Binder design against a pyridoxamine 5'-phosphate oxidase family protein

The target is a pyridoxamine 5'-phosphate oxidase family protein from Actinomycetes.

Target sequence: MTPRDDLAEMARHVMDSHRYLTLGTTEPDGRPRVSPVYFTHADYRDIYWVSSPTAHHSANIAERPAVALVIFDSTAPVGQGRAVYIDARASVVDDAELPRRCAEAFGRADGKGATAFEPHELRGDADLRLYHARATSHEVHIPGRDPVHGTGVDTRRPVTL

Starting minibinder sequence: MEKEAEKALKIFLKLKKKYSDVDELIEEFAKEVIKVFKKAGYKNVDEDEIEYTVAVAVNVLAAELMDGTGIDLEKEVLKFLDKLARKAKQ

In silico complex, binder last:
Amino acid sequence: MTPRDDLAEMARHVMDSHRYLTLGTTEPDGRPRVSPVYFTHADYRDIYWVSSPTAHHSANIAERPAVALVIFDSTAPVGQGRAVYIDARASVVDDAELPRRCAEAFGRADGKGATAFEPHELRGDADLRLYHARATSHEVHIPGRDPVHGTGVDTRRPVTL
Amino acid sequence: MEKEAEKALKIFLKLKKKYSDVDELIEEFAKEVIKVFKKAGYKNVDEDEIEYTVAVAVNVLAAELMDGTGIDLEKEVLKFLDKLARKAKQ
Repeated sequence: MTPRDDLAEMARHVMDSHRYLTLGTTEPDGRPRVSPVYFTHADYRDIYWVSSPTAHHSANIAERPAVALVIFDSTAPVGQGRAVYIDARASVVDDAELPRRCAEAFGRADGKGATAFEPHELRGDADLRLYHARATSHEVHIPGRDPVHGTGVDTRRPVTL
Repeated sequence: MEKEAEKALKIFLKLKKKYSDVDELIEEFAKEVIKVFKKAGYKNVDEDEIEYTVAVAVNVLAAELMDGTGIDLEKEVLKFLDKLARKAKQ
């Protein structure tokens, strides 16, 4: 195992151990907006959340699909913080893709109980929609004091997931 | 709309007032939903599915409330409870 493989495993752990991410979107006037969303993922590159299409971040994405995501533990002890930073393009899931995307977003590994949100609950007159972000890059934060990867200063390194 | 879903909604509203921690709310709510469905004699009460669905739905709705989108929380909770009740009743 190379050091880079170990960094990818760090990033996977962060993504697998948190339920919320902070979503960065761009307002019409160029100002940033950040929004917390409950997320799931398929294989770390396809990221999903459910939101109202009238939410500010939803309206922003409809016009400007480039987004930034961060996942981090705000309660970690000083010097022990981990974080993953993701650049992505986001969009609302088309009706035709909803069956596949819902299965990816809410399917259980054992194939049972995939009922959290079904396609008909995320289209038409429904108040909520499924959103999908395709990651274009991942970076992992490395605390300076990390016993394996630390160099004495905090760093952020790209990983391939 | 299933009668047990409406009963479970009333329980959710009481628990929401009692618990400020979303994880505690989810845990207690899932237990109460399971109890309501079992007491009603439902034949297909899948506890793992109920726990998973409650967790996902409540977390999604909590994020919507924090974002201030004007979501009708009671309407949305009732919708997922009715779905769970219909499945458990099968």

All structures and binding outcomes here are computed predictions, not measurements.

Variant 1. Asn59Leu replaces an asparagine on binder helix 3 that hydrogen-bonds to target Tyr20 and rests against Tyr20 and Tyr38. Introduced into the parent sequence (the best design so far), the swap produces no net change in predicted binding and is not kept. Leucine retains the backbone hydrogen bond and both tyrosine contacts, and also reaches target Arg19. The added packing may offset the lost side-chain hydrogen bond.

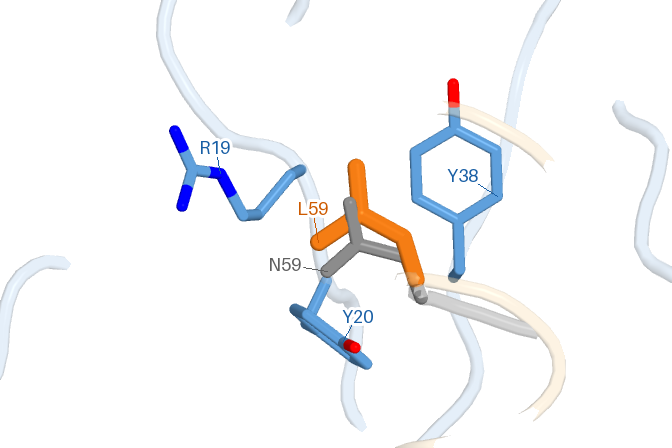
Asn59Leu, with the old side chain in gray, the new one in orange, and target Arg19, Tyr20 and Tyr38 in blue. Here and below, any dashes link polar atoms that lie close in one sampled model; the text counts only contacts that most of the models share.

Variant 2. Glu76Gln changes a glutamate on binder helix 4 that lies close to another negative charge, target Asp127. The predicted binding call is a gain, and the swap enters the parent sequence. Glutamine hydrogen-bonds to Asp127, although binder Val56 loses contact with target Tyr38. A neutral amide of similar size probably helps by turning a repulsion into a polar attraction.

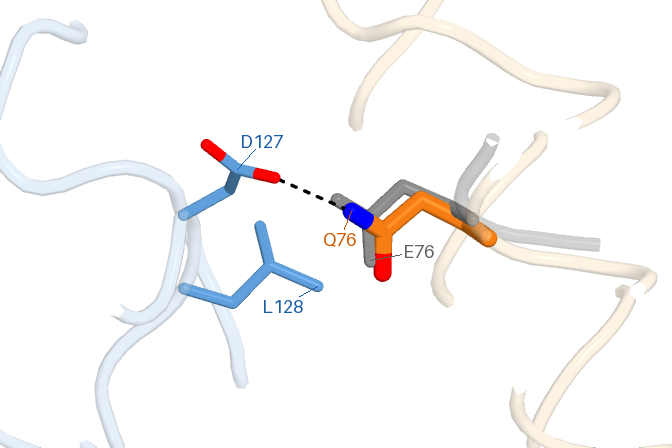
Glu76Gln beside target Asp127 and Leu128.

Variant 3. Asp23Tyr+Asp67Ala replaces two binder aspartates. Asp23, on helix 2, forms a salt bridge with target Arg19, while Asp67, on helix 3, only grazes target Ser51, Ala55 and His57. Compared with the parent sequence, this binder shows a large loss of predicted affinity and is dropped. It cannot be placed reliably on the target, so its contacts are unknown. Losing the salt bridge is a plausible cause, but neither swap is tested alone.

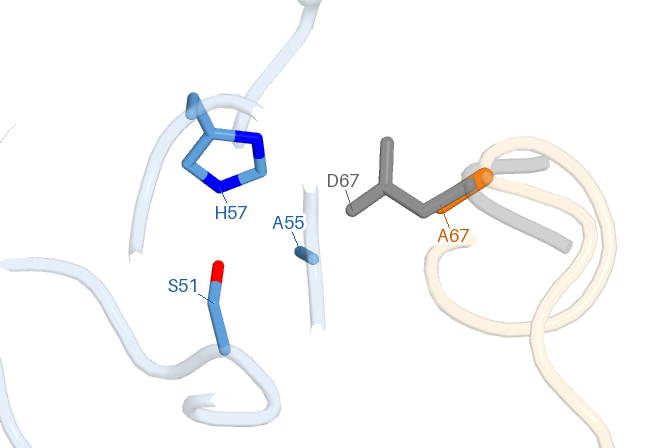
Asp67Ala, with the variant laid onto the earlier design's pose, near target Ser51, Ala55 and His57.

Variant 4. Asp46Thr+Val56Leu alters a binder loop aspartate with no stable target contact and a helix 3 valine seated against target Phe106, Ala116 and Phe117. Predicted binding deteriorates sharply versus the parent sequence, which stays as it is. Thr46 remains free of stable contacts, and Leu56 keeps the valine's partners and adds target Tyr38. These contacts do not explain the loss, though the longer leucine may fit the site less well.

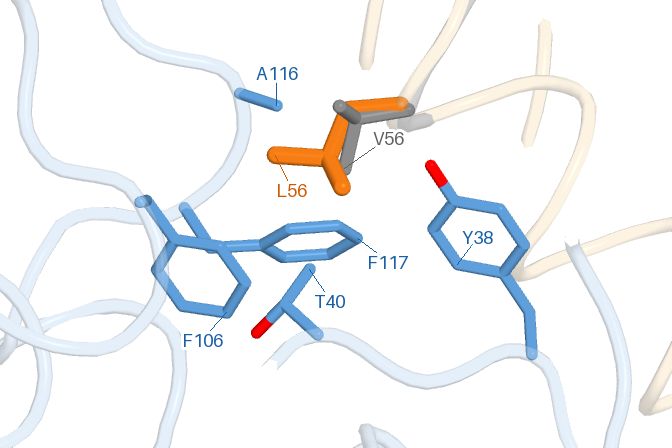
Val56Leu among target Tyr38, Phe106, Ala116 and Phe117.

Variant 5. Glu49Asp+Val60Gly changes binder helix 3, where Glu49 leans on target Ala114 and Val60 nestles against target Tyr38, Val50 and Phe117. In this variant, the binder's modelled hold on the target is weaker, and neither swap is kept. Asp49 gains a salt bridge to target Arg108 and hydrogen bonds to Thr115, but Gly60 only brushes Tyr38. Binder Asn59 also loses part of its contact with target Tyr20, and binder Lys87 loses its salt bridge to target Glu118. Removing the valine's hydrophobic packing may outweigh the new polar contacts.

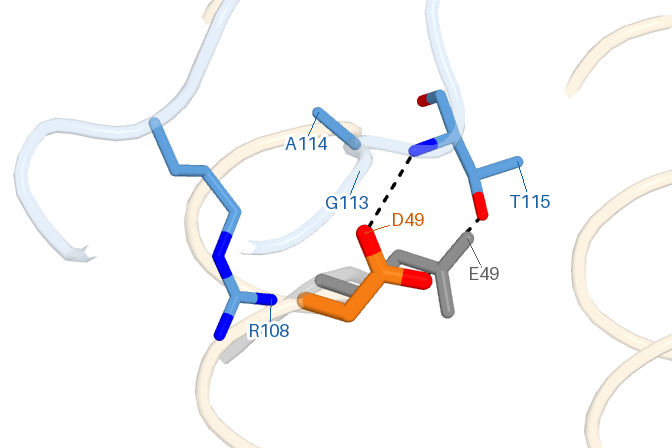
Glu49Asp near target Arg108, Ala114 and Thr115.

Variant 6. Asp46Gly+Val56Pro again changes the binder's unengaged loop aspartate and the valine facing target Phe106, Ala116 and Phe117. The pair is predicted to be strongly unfavorable and is discarded. No trustworthy model of the complex emerges. Proline lacks the backbone amide hydrogen that a helix relies on, so it may distort helix 3 at the interface, although a role for the glycine cannot be excluded.

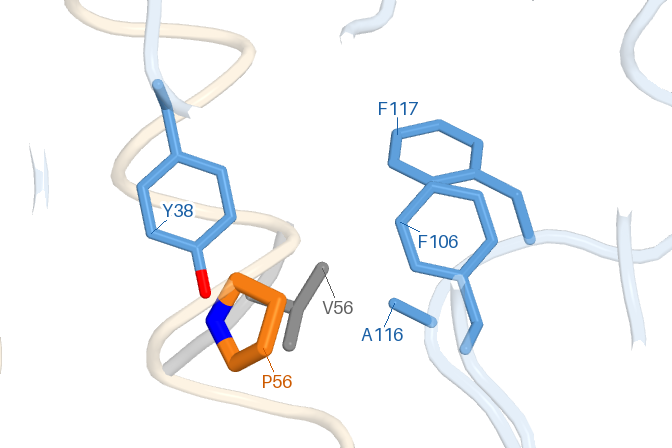
Val56Pro with target Tyr38, Phe106, Ala116 and Phe117.

Variant 7. Glu64Lys reverses the charge of a binder helix 3 residue that contacts target Ser51, Ser52 and Leu128 and hydrogen-bonds to the Ser52 backbone. Placed in the parent sequence, it produces a large loss in predicted binding and is not retained. Lysine touches only Ser51. Binder Ala63 gains contact with target Tyr20, but binder Asn59 loosens from Tyr20 and binder Thr69 leaves Ser52. The target backbone here probably needs a hydrogen-bond acceptor, which a lysine side chain cannot supply.

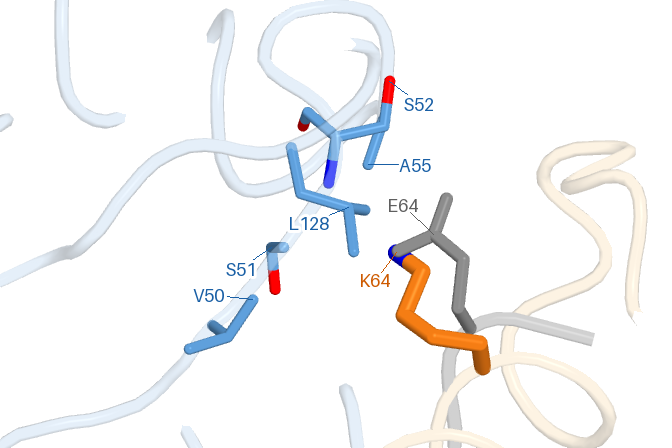
Glu64Lys beside target Ser51, Ser52 and Leu128.

Variant 8. Glu51Lys reverses a charge on binder helix 3 at a position with no persistent target partner. The computed binding call is no change, so the parent sequence stands. Lysine finds no partner either. Elsewhere, binder Asp46 pairs with target Arg108 and binder Val56 regains target Tyr38, without evident benefit. The position probably tolerates either charge because it lies outside the interface.

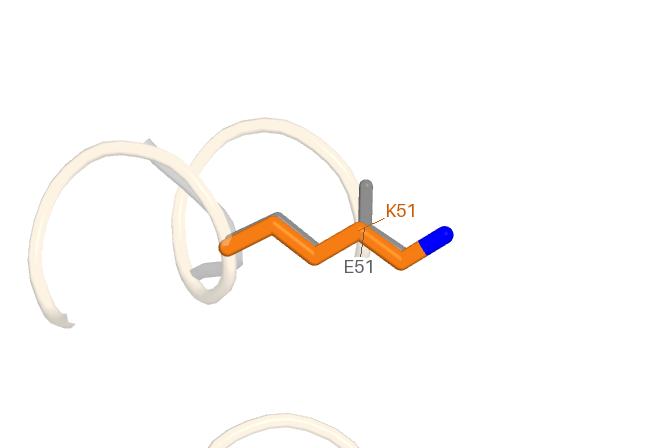
Glu51Lys, with no target residue close enough to be drawn.

Variant 9. Asn59Arg replaces the binder asparagine that hydrogen-bonds to target Tyr20 and lies against Tyr20 and Tyr38. Relative to the parent sequence, this binder shows no change in predicted affinity, and the swap is not taken up here. Arginine keeps the backbone hydrogen bond to Tyr20 and lies along target Arg19 and Tyr38, while binder Asp46 forms a salt bridge with target Arg108. Repulsion between Arg59 and Arg19 may cancel whatever the new contacts add.

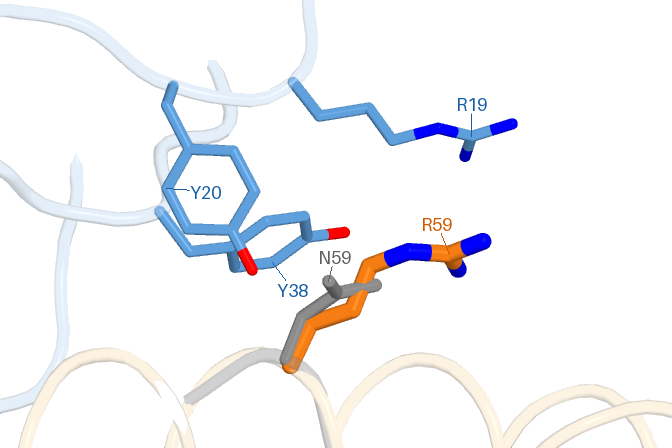
Asn59Arg near target Arg19, Tyr20 and Tyr38.

Variant 10. Glu49Thr+Glu64Gln removes two charges from binder helix 3. Glu49 touches target Ala114, and Glu64 engages target Ser51, Ser52 and Leu128. Modelled binding falls below that of the parent sequence, and both swaps are dropped. Thr49 only skims target Arg108, while Gln64 keeps the hydrogen bond to the Ser52 backbone and its packing with Ser51 and Leu128, but not with Ser52. That surviving bond may be why the loss is milder than with Glu64Lys, though the two swaps are not separated.

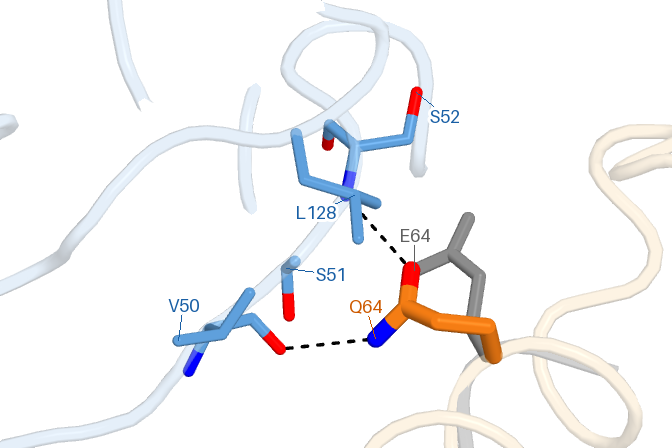
Glu64Gln with target Val50, Ser51, Ser52 and Leu128.

Variant 11. Glu49Ala shortens the binder glutamate that rests on target Ala114. In this variant, the predicted hold on the target is unchanged, and the parent sequence keeps its glutamate. Alanine makes only glancing contact with target Arg108 and Ala114, and binder Asp46 picks up a salt bridge to Arg108. Glu49 therefore seems dispensable, which points toward the swaps at positions 60 and 64 as the likelier causes of the losses in variants 5 and 10.

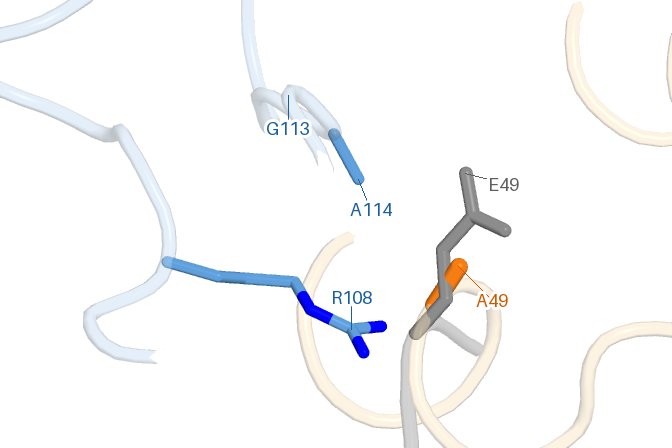
Glu49Ala beside target Arg108, Gly113 and Ala114.

Variant 12. Leu61Pro replaces a leucine on binder helix 3 that just reaches target Leu128. The swap is computed to be highly unfavorable and is rejected. Proline has no lasting target contact, and distant pairings break: binder Tyr52, Val56 and Lys87 lose target Arg108, Phe106 and Glu118, respectively. Such widespread damage from a marginal contact position suggests that proline distorts the helix.

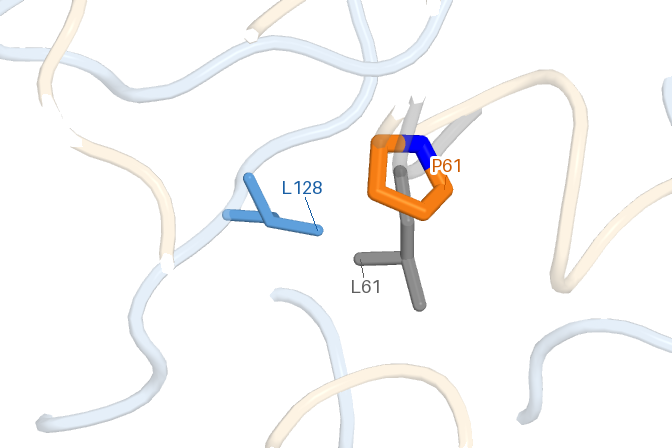
Leu61Pro near target Leu128.

Variant 13. Thr69Ile changes a binder loop threonine lying against target Ser52 and Ala55. Introduced into the parent sequence, it produces a loss in predicted binding and is left out. Isoleucine keeps only the Ala55 contact, and binder Glu64 no longer packs against Ser52, although binder Lys79 gains a salt bridge to target Asp127. A small polar side chain may suit this partly polar target loop better than a larger hydrophobic one.

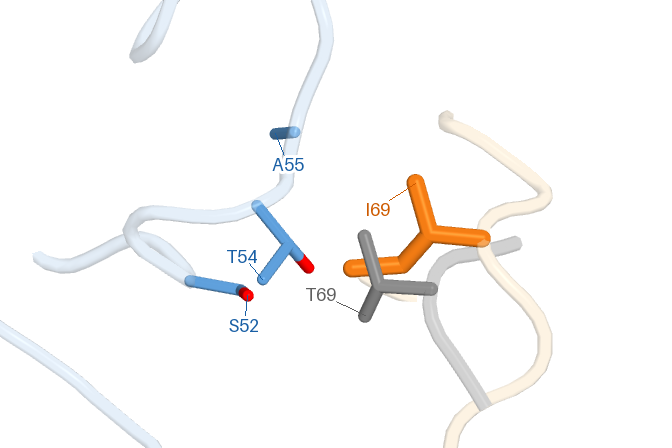
Thr69Ile beside target Ser52, Thr54 and Ala55.

Variant 14. Thr69Tyr+Lys79Tyr replaces the same binder threonine, next to target Ser52 and Ala55, and a helix 4 lysine in faint contact with target Asp127. The predicted binding call is a large loss, and neither swap is carried forward. Tyr79 hydrogen-bonds to and rests on target Glu121, but Tyr69 makes no stable contact. Binder Glu64 loses its packing with Ser52, and binder Lys87 its salt bridge to target Glu118. Excess bulk at position 69 would agree with variant 13, though Tyr79 may share responsibility.

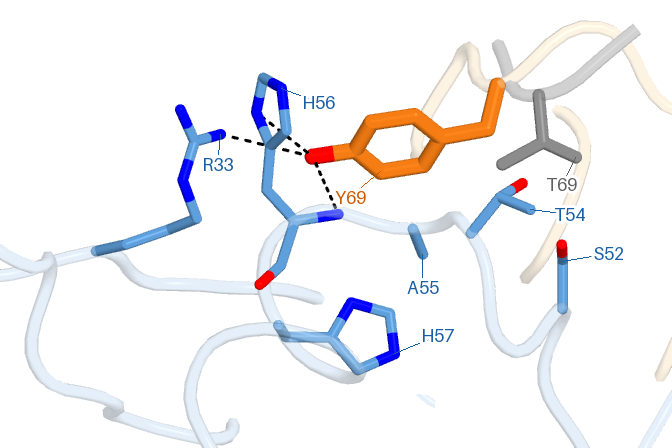
Thr69Tyr with target Arg33, Ser52, Ala55 and His57.

Variant 15. Ala57His enlarges a residue on binder helix 3 that has no consistent target contact. Compared with the parent sequence, this binder shows a large gain in predicted affinity and becomes the new parent sequence. The histidine hydrogen-bonds to the backbone of target Ala116 and sits against Phe117, while binder Glu64 and Thr69 give up their packing with target Ser52. The ring probably fills space that alanine leaves empty, offering a polar nitrogen to the backbone and a flat surface to the phenylalanine.

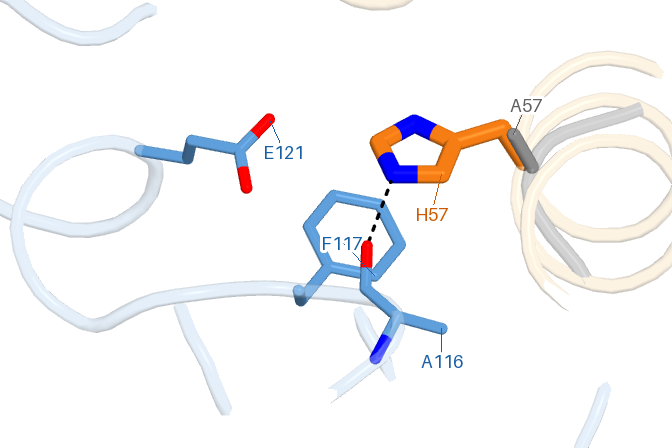
Ala57His near target Ala116, Phe117 and Glu121.

Variant 16. Val22Glu+Asn59Arg changes a binder helix 2 valine with no regular target partner, along with the asparagine that engages target Tyr20 and Tyr38. Predicted binding improves over the parent sequence, and both swaps are adopted. Glu22 hydrogen-bonds to and lies against Tyr20. Arg59 contacts both tyrosines and like-charged target Arg19 and keeps the backbone hydrogen bond, while binder Asp67 gains contact with target Pro36. Glu22 may replace the side-chain hydrogen bond that Asn59 supplied. Asn59Arg alone is neutral in an earlier parent sequence, but Val22Glu is never isolated, so the gain may need both.

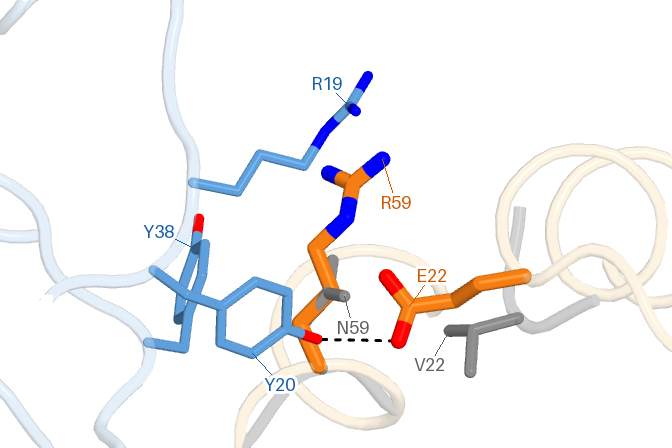
Val22Glu+Asn59Arg with target Arg19, Tyr20 and Tyr38.

Variant 17. Asp23Glu lengthens the binder helix 2 side chain that forms a salt bridge with target Arg19. In this variant, the binder's expected hold on the target is unchanged, so aspartate stays. Glutamate preserves the salt bridge and adds some packing against Arg19. The negative charge seems to matter more here than side-chain length.

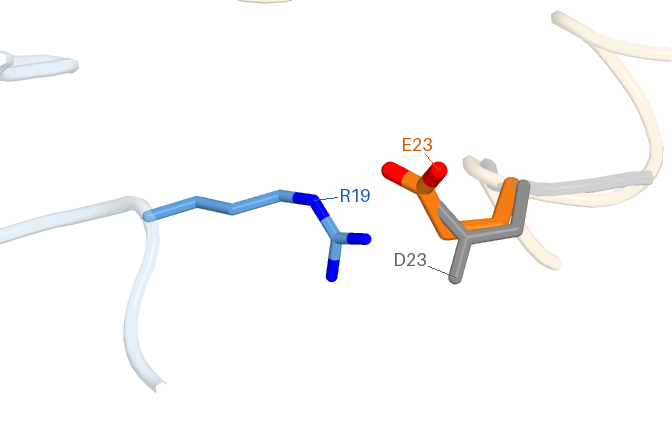
Asp23Glu beside target Arg19.

The best design overall is variant 16, which carries Val22Glu+Ala57His+Asn59Arg+Glu76Gln relative to the start. It is predicted to bind far better than the starting design, and its interface is modelled with confidence.

Final sequence: MEKEAEKALKIFLKLKKKYSDEDELIEEFAKEVIKVFKKAGYKNVDEDEIEYTVAVHVRVLAAELMDGTGIDLEKQVLKFLDKLARKAKQ

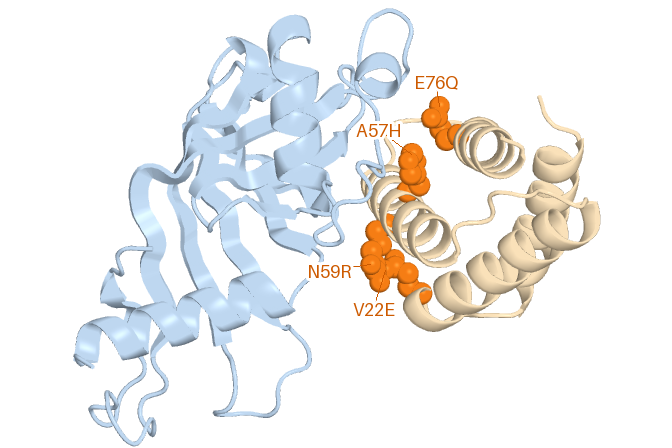
The whole final complex, with the target in pale blue, the binder in pale orange, and the side chains that differ from the start as orange spheres.

The predictions favor a binder whose helix 3 covers the target surface formed by Tyr38, Val50, Phe106, Ala116 and Phe117. Binder Tyr52, never varied, contacts this patch along with the valines at 56 and 60, where compact hydrophobic side chains appear to fit. Histidine at binder position 57 adds both packing and a hydrogen bond to the target backbone.

Around that core, the predictions favor matched polar groups on the binder: glutamate at 64 to accept a hydrogen bond from the backbone of target Ser52, a small polar threonine at 69, and neutral glutamine at 76 opposite target Asp127. Either acidic residue serves at 23 facing target Arg19, and Glu22 together with Arg59 suits the area around target Tyr20. Binder positions 49, 51 and 59 tolerate the single swaps tried.

The predictions disfavor proline in helix 3, lysine at 64, larger side chains at 69 and a negative charge at 76. On the weaker evidence of paired swaps, they also disfavor enlarging Val56, reducing Val60 to glycine and removing the acid at 23.